Interviewer: What surface of the target does the binder cover?

Designer: A patch of strands and adjoining loops, edged by helices, on a barstar (barnase inhibitor) domain-containing protein from Eubacteriales. The binder, a 94-residue miniprotein, meets it mainly through its first and second helices. All the structures and binding effects here are a model's predictions, and none has been measured.

Interviewer: The target's sequence, possibly one domain of the protein, is: MITTDTFVFYEHEGEFIHIADCSISEIQNSRGRLEYLEGYISIQYYGTELAGAAYYDNIIPLWKNIIDGLSEYSENRNTIIFFPDNASTMTLHSVNQIQIVLGLNESHYALTEKEFFHALLTSAREFFEWLGDGVYTKKSRQLEMVLVNLR

The starting binder, our first baseline, is: GPDDPNLTPAERERLRRRARPKAEMLASESENALDAIATGRSGLPPDDKRKALRYNTATARRLSREYGRYGLDRIAQRFADAADGFARLLAEMN

What happens with tyrosine 55 to arginine, in the binder's second helix?

Designer: Tyr55 rests against the target's Phe82. Predicted binding is unchanged, and we keep the baseline. Arginine also lies against Phe82, so its long chain and flat tip can probably stand in for the ring.

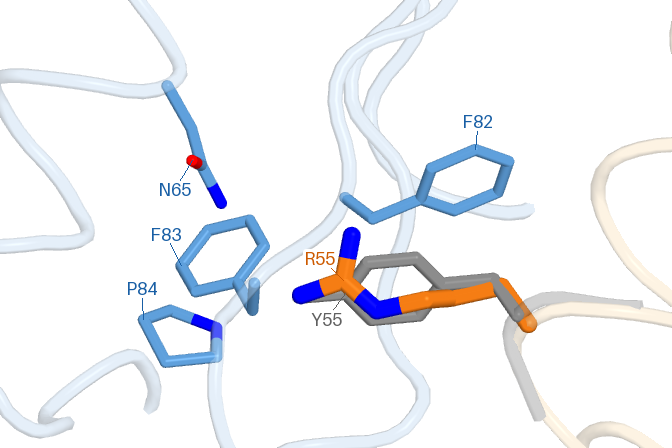
Tyrosine 55 to arginine near the target's Phe82, Phe83 and Pro84, with the old side chain gray, the new one orange and target residues blue. In every panel, a dashed line is a polar contact in that particular model; the text goes by what most predictions agree on, which may be fewer bonds.

Interviewer: And alanine 52 to glycine, in the same helix?

Designer: Ala52 also touches the target's Phe82. The mutation is predicted to be very harmful. Glycine only grazes the ring, and the binder's Thr59 loses contact with the target's Asp85. Removing the methyl group probably leaves a gap and loosens the helix.

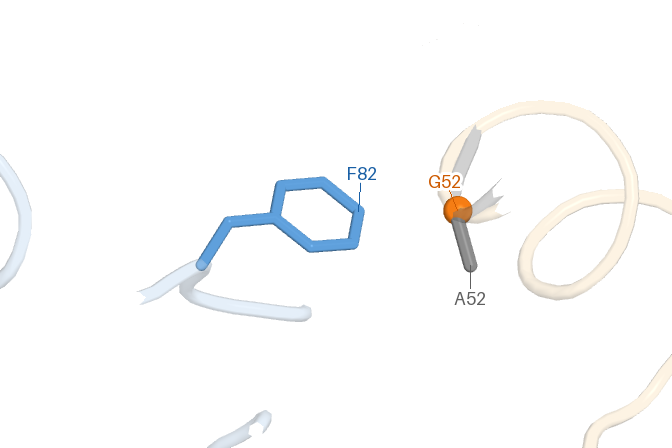
Alanine 52 to glycine beside the target's Phe82.

Interviewer: What about its neighbor, lysine 51 to phenylalanine?

Designer: Lys51 forms a salt bridge with the target's Glu72 and leans on Phe82. Predicted binding is sharply reduced, and no reliable binding arrangement emerges. A rigid ring may not fit where a flexible polar chain does.

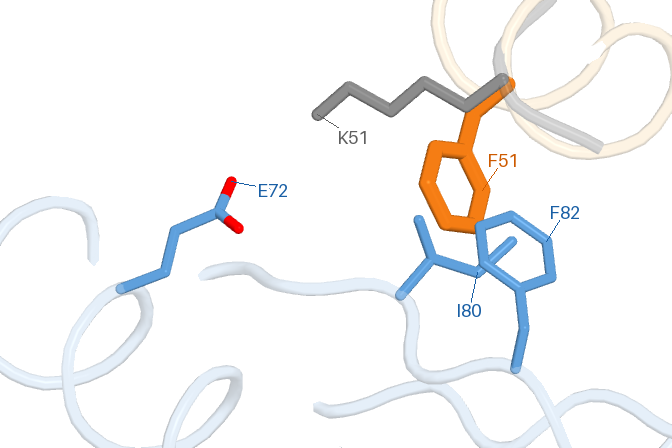
Lysine 51 to phenylalanine, laid onto the earlier pose, with the target's Glu72, Ile80 and Phe82.

Interviewer: Further along that helix, leucine 63 to glycine?

Designer: Leu63 sits against the target's Asp85, in a loop. This is predicted to be very harmful, leaving the binder's placement uncertain. Glycine offers no side chain to cover the loop and may weaken the helix too.

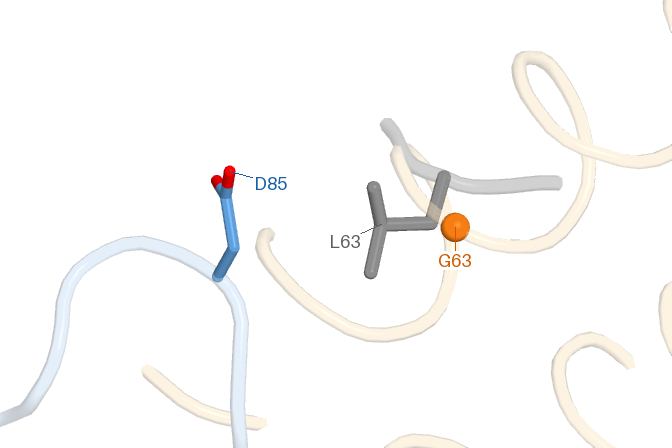
Leucine 63 to glycine beside the target's Asp85.

Interviewer: How does alanine 52 to phenylalanine fare?

Designer: It replaces the methyl group touching the target's Phe82, and is predicted to be harmless. The ring reaches both Phe82 and the target's Thr89, but brings no clear gain, so alanine stays. This position seems to need some side chain, with latitude in size.

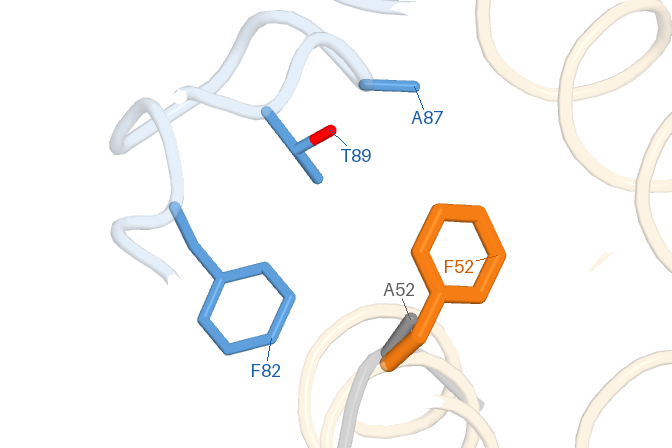
Alanine 52 to phenylalanine with the target's Phe82, Ala87 and Thr89.

Interviewer: And lysine 51 to tyrosine?

Designer: Here the lysine meets the target's Glu72 and Phe82. Predicted binding is greatly reduced, with no trustworthy pose. A hydroxyl group apparently does not make a ring acceptable at this spot.

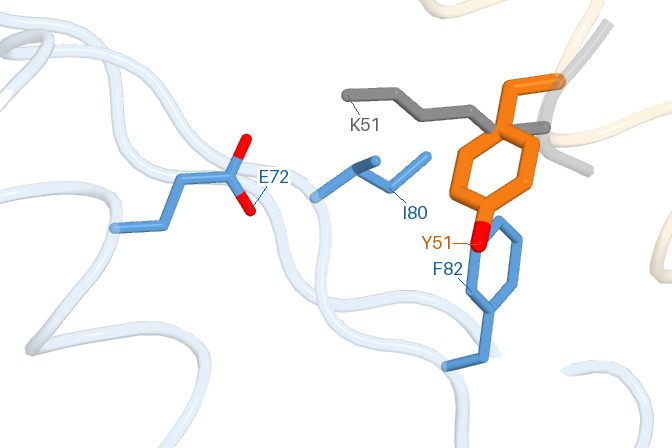
Lysine 51 to tyrosine with the target's Glu72, Ile80 and Phe82.

Interviewer: What about asparagine 56 to serine, also in the second helix?

Designer: Asn56 just brushes the target's Ala87. The mutation is predicted to be very harmful. Serine makes no lasting contact and may leave the space underfilled, though so faint a lost contact hardly explains the size of the effect.

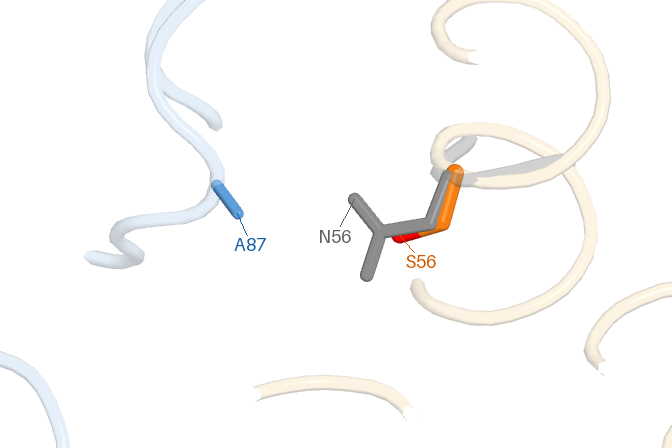
Asparagine 56 to serine near the target's Ala87.

Interviewer: And tyrosine 55 to isoleucine?

Designer: The tyrosine lies on the target's Phe82. Predicted binding is strongly reduced. Isoleucine has no stable partner, the binder shifts, and its Lys51 loses the salt bridge to the target's Glu72. A short, branched chain probably lacks the reach of tyrosine or arginine.

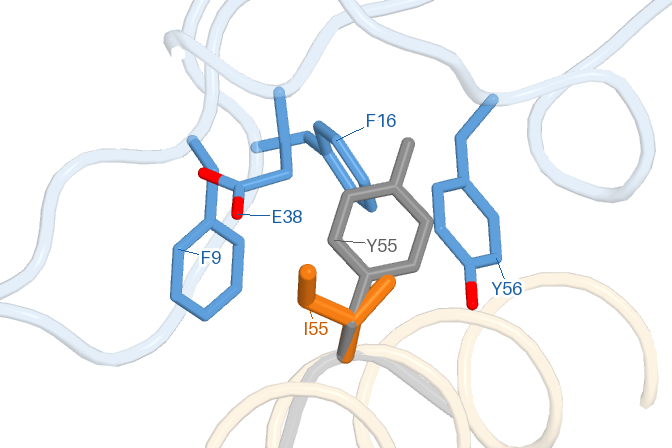
Tyrosine 55 to isoleucine, with the old binder laid onto the new pose, near the target's Phe9, Phe16, Glu38 and Tyr56.

Interviewer: In the binder's first helix, what does lysine 22 to leucine do?

Designer: Lys22 forms a salt bridge with the target's Glu38 and rests against its Tyr56. The change is predicted to be very harmful. Leucine holds no contact, the binder moves, and its Thr59 leaves the target's Asp85. The charge pair may help fix the binder's orientation.

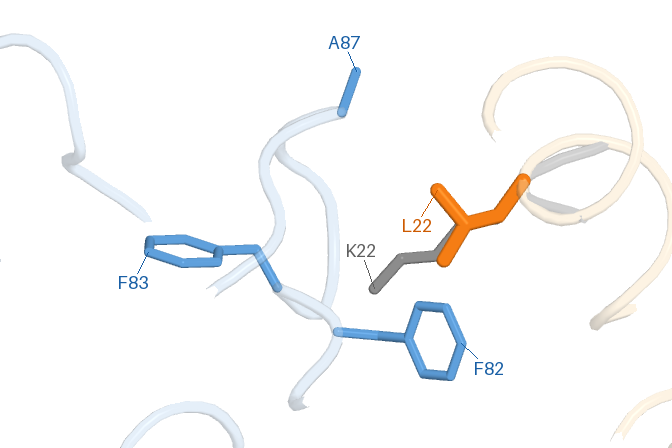
Lysine 22 to leucine, with the old binder laid onto the new pose, near the target's Phe82, Phe83 and Ala87.

Interviewer: What about aspartate 48 to glutamine, early in the second helix?

Designer: Asp48 touches the target's Ile80, on a strand. Predicted binding is improved, and this variant becomes the baseline. Glutamine keeps that contact and adds a hydrogen bond to the target's Asn78. A longer, uncharged chain probably suits the nonpolar Ile80 better than a short acid.

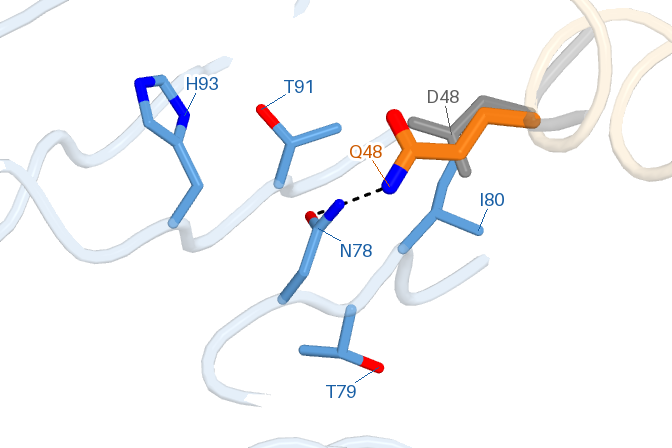
Aspartate 48 to glutamine with the target's Asn78, Thr79, Ile80, Thr91 and His93.

Interviewer: On that baseline, lysine 22 to tyrosine?

Designer: Lys22 still pairs with the target's Glu38 and touches its Tyr56. Predicted binding is severely reduced, and the binder finds no dependable placement. Like leucine, tyrosine lacks the positive charge, which suggests that nonpolar contact cannot replace it.

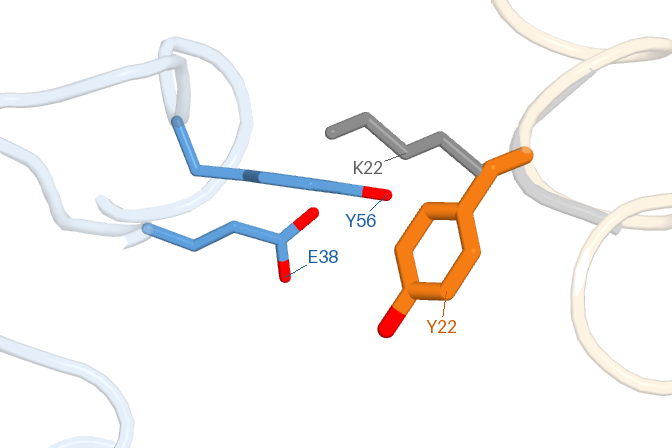
Lysine 22 to tyrosine, laid onto the earlier pose, with the target's Glu38 and Tyr56.

Interviewer: And tyrosine 55 to leucine?

Designer: In this baseline, Tyr55 contacts the target's Phe82 and hydrogen bonds to the backbone of Phe83. The mutation is predicted to be very harmful, with no convincing pose. As with isoleucine, being hydrophobic seems insufficient. Tyrosine and arginine both offer length and a flat, polar end.

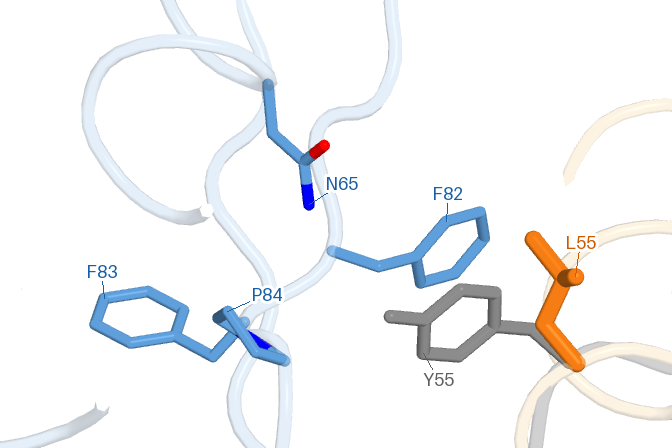
Tyrosine 55 to leucine, laid onto the earlier pose, with the target's Asn65, Phe82, Phe83 and Pro84.

Interviewer: What happens with lysine 51 to glutamine?

Designer: Lys51 bridges to the target's Glu72 and here touches Ile80 and Phe82. Predicted binding is essentially unchanged, and lysine stays. Glutamine retains only the Phe82 contact, so the salt bridge looks dispensable. The trouble with the aromatic replacements is therefore more likely their shape than their missing charge.

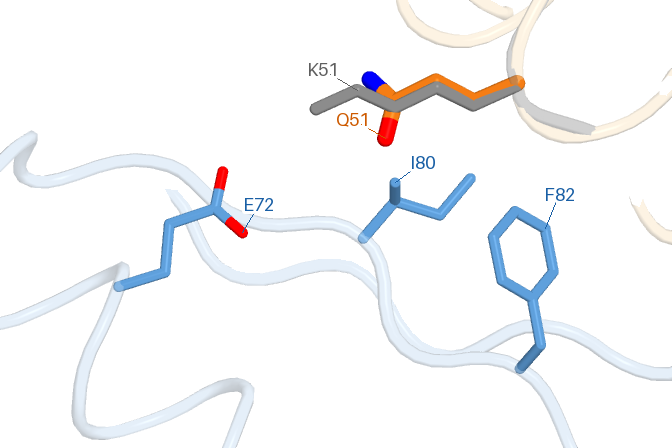
Lysine 51 to glutamine with the target's Glu72, Ile80 and Phe82.

Interviewer: And asparagine 56 to phenylalanine?

Designer: The asparagine only skims the target's Ala87. This mutation is predicted to be helpful, and it joins Gln48 in the baseline. The ring settles against the target's Phe82, Ala87 and Thr89. It seems to fill a fairly nonpolar space that asparagine hardly reaches and serine misses.

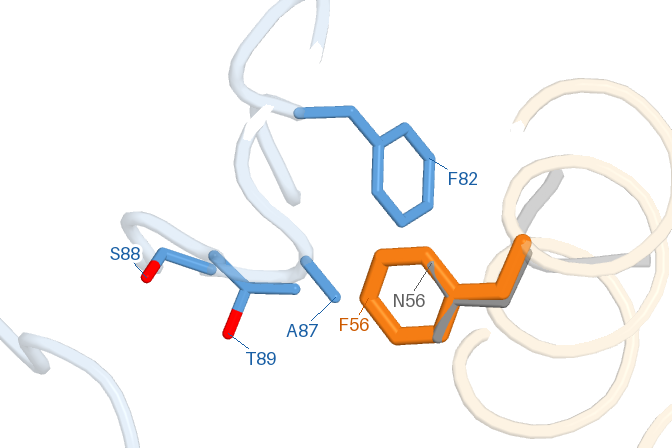
Asparagine 56 to phenylalanine with the target's Phe82, Ala87, Ser88 and Thr89.

Interviewer: Back in the first helix, glutamate 29 to aspartate?

Designer: Glu29 hydrogen bonds to the target's Asn86. The swap is predicted to be harmless, and the baseline stands. The shorter aspartate only brushes Asn86 and Ala87, and the binder's Lys22 loses a contact with the target's Tyr36. Neither lost interaction appears essential.

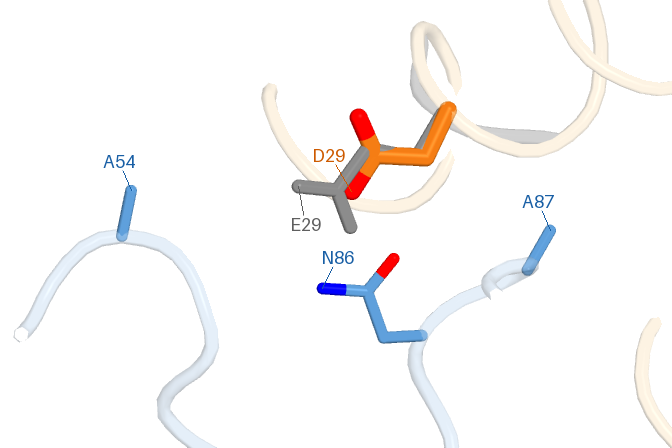
Glutamate 29 to aspartate with the target's Ala54, Asn86 and Ala87.

Interviewer: A turn along, alanine 33 to leucine?

Designer: Ala33 lightly touches the target's Ala87. Predicted binding is reduced, so alanine stays. Leucine presses against Ala87, and the binder's Glu29, Pro45 and Lys51 gain contacts with the target's Ala87 backbone, Thr91 and Ile80, respectively. But the binder's Lys22 parts from the target's Tyr36 and Glu38, salt bridge included. The added bulk may nudge the helix, trading an important interaction for lesser ones.

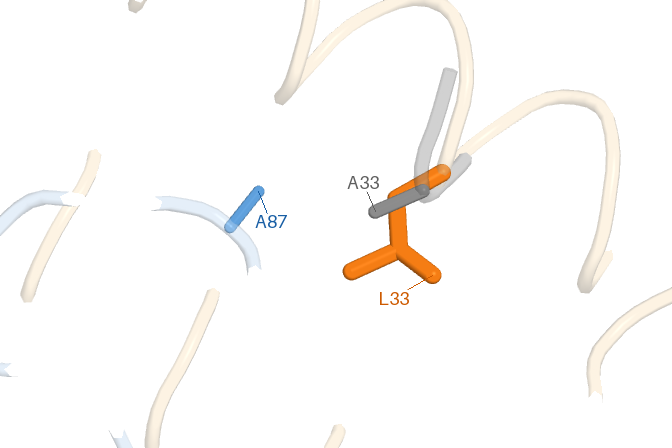
Alanine 33 to leucine beside the target's Ala87.

Interviewer: What about glutamine 77 to arginine, in the binder's third helix?

Designer: Gln77 has no regular contact with the target. Predicted binding is unchanged, and the mutation is not kept. Arginine makes no lasting contact either, presumably being too far away. The binder's Lys22 loses its touch on the target's Tyr36, without apparent cost.

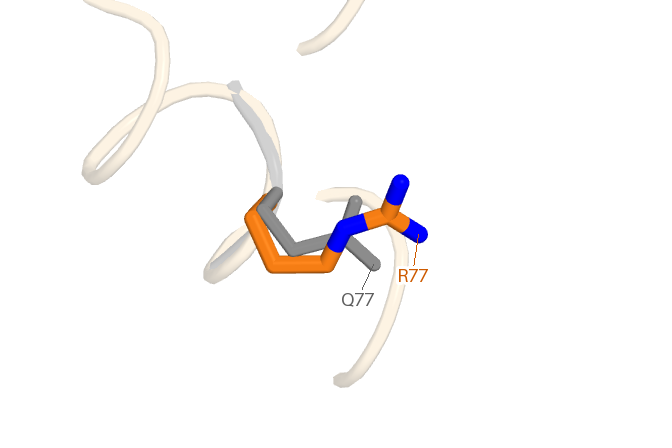
Glutamine 77 to arginine, with no target residue close enough to be drawn.

Interviewer: And glutamine 48 to methionine?

Designer: Gln48 hydrogen bonds to the target's Asn78 and rests on Ile80. The mutation is predicted to be harmless, and glutamine stays. Methionine gives up the hydrogen bond and lies against the target's Thr79 and Ile80. Length and neutrality may thus matter more than that particular bond.

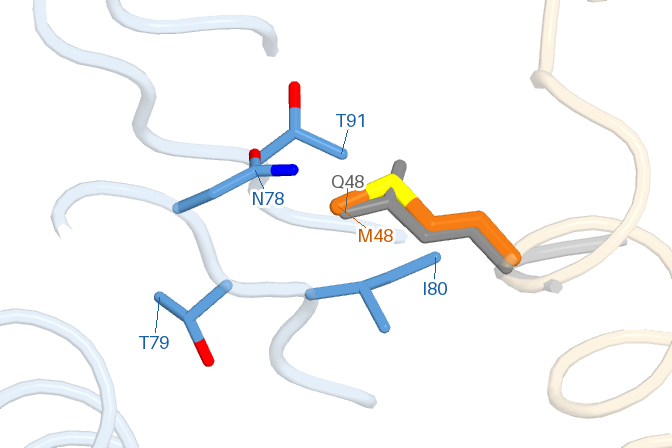
Glutamine 48 to methionine with the target's Asn78, Thr79, Ile80 and Thr91.

Interviewer: Which design comes out best overall?

Designer: The one carrying aspartate 48 to glutamine and asparagine 56 to phenylalanine. Its predicted binding is greatly improved over the start, and its interface is modelled with confidence.

Its sequence is: GPDDPNLTPAERERLRRRARPKAEMLASESENALDAIATGRSGLPPDQKRKALRYFTATARRLSREYGRYGLDRIAQRFADAADGFARLLAEMN

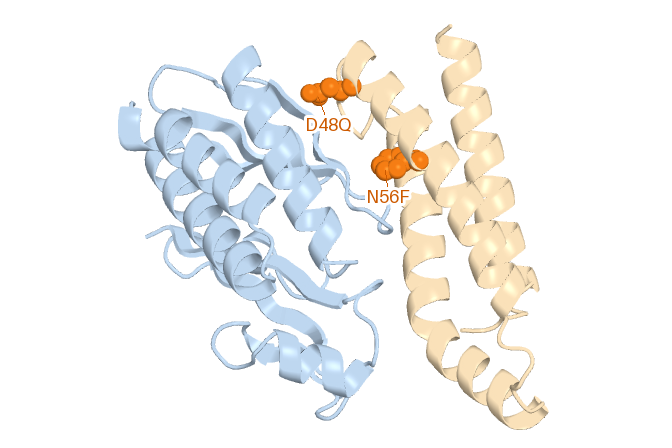
The whole final complex, with the target pale blue, the binder pale orange and the side chains that differ from the start as orange spheres.

Interviewer: So what does this target want from a binder?

Designer: The predictions favor surrounding the target's Phe82 with the binder's second helix. That means a flexible polar chain at binder position 51, at least a methyl group at 52, a long chain with a flat, polar end at 55, and a large ring such as phenylalanine at 56. At either end, they favor a long, uncharged residue at 48 over the target's Ile80, and leucine at 63 against its Asp85.

On the first helix, they favor lysine at 22, paired with the target's Glu38, and a small residue at 33. The binder's Arg41 and Arg62 also form salt bridges, with the target's Glu106 and Asp85, but no variant tests their importance.

The predictions argue against glycine at binder positions 52 and 63, aromatic rings at 51, leucine or isoleucine at 55, serine at 56, and any added contact that pulls the binder's Lys22 away from the target's Glu38.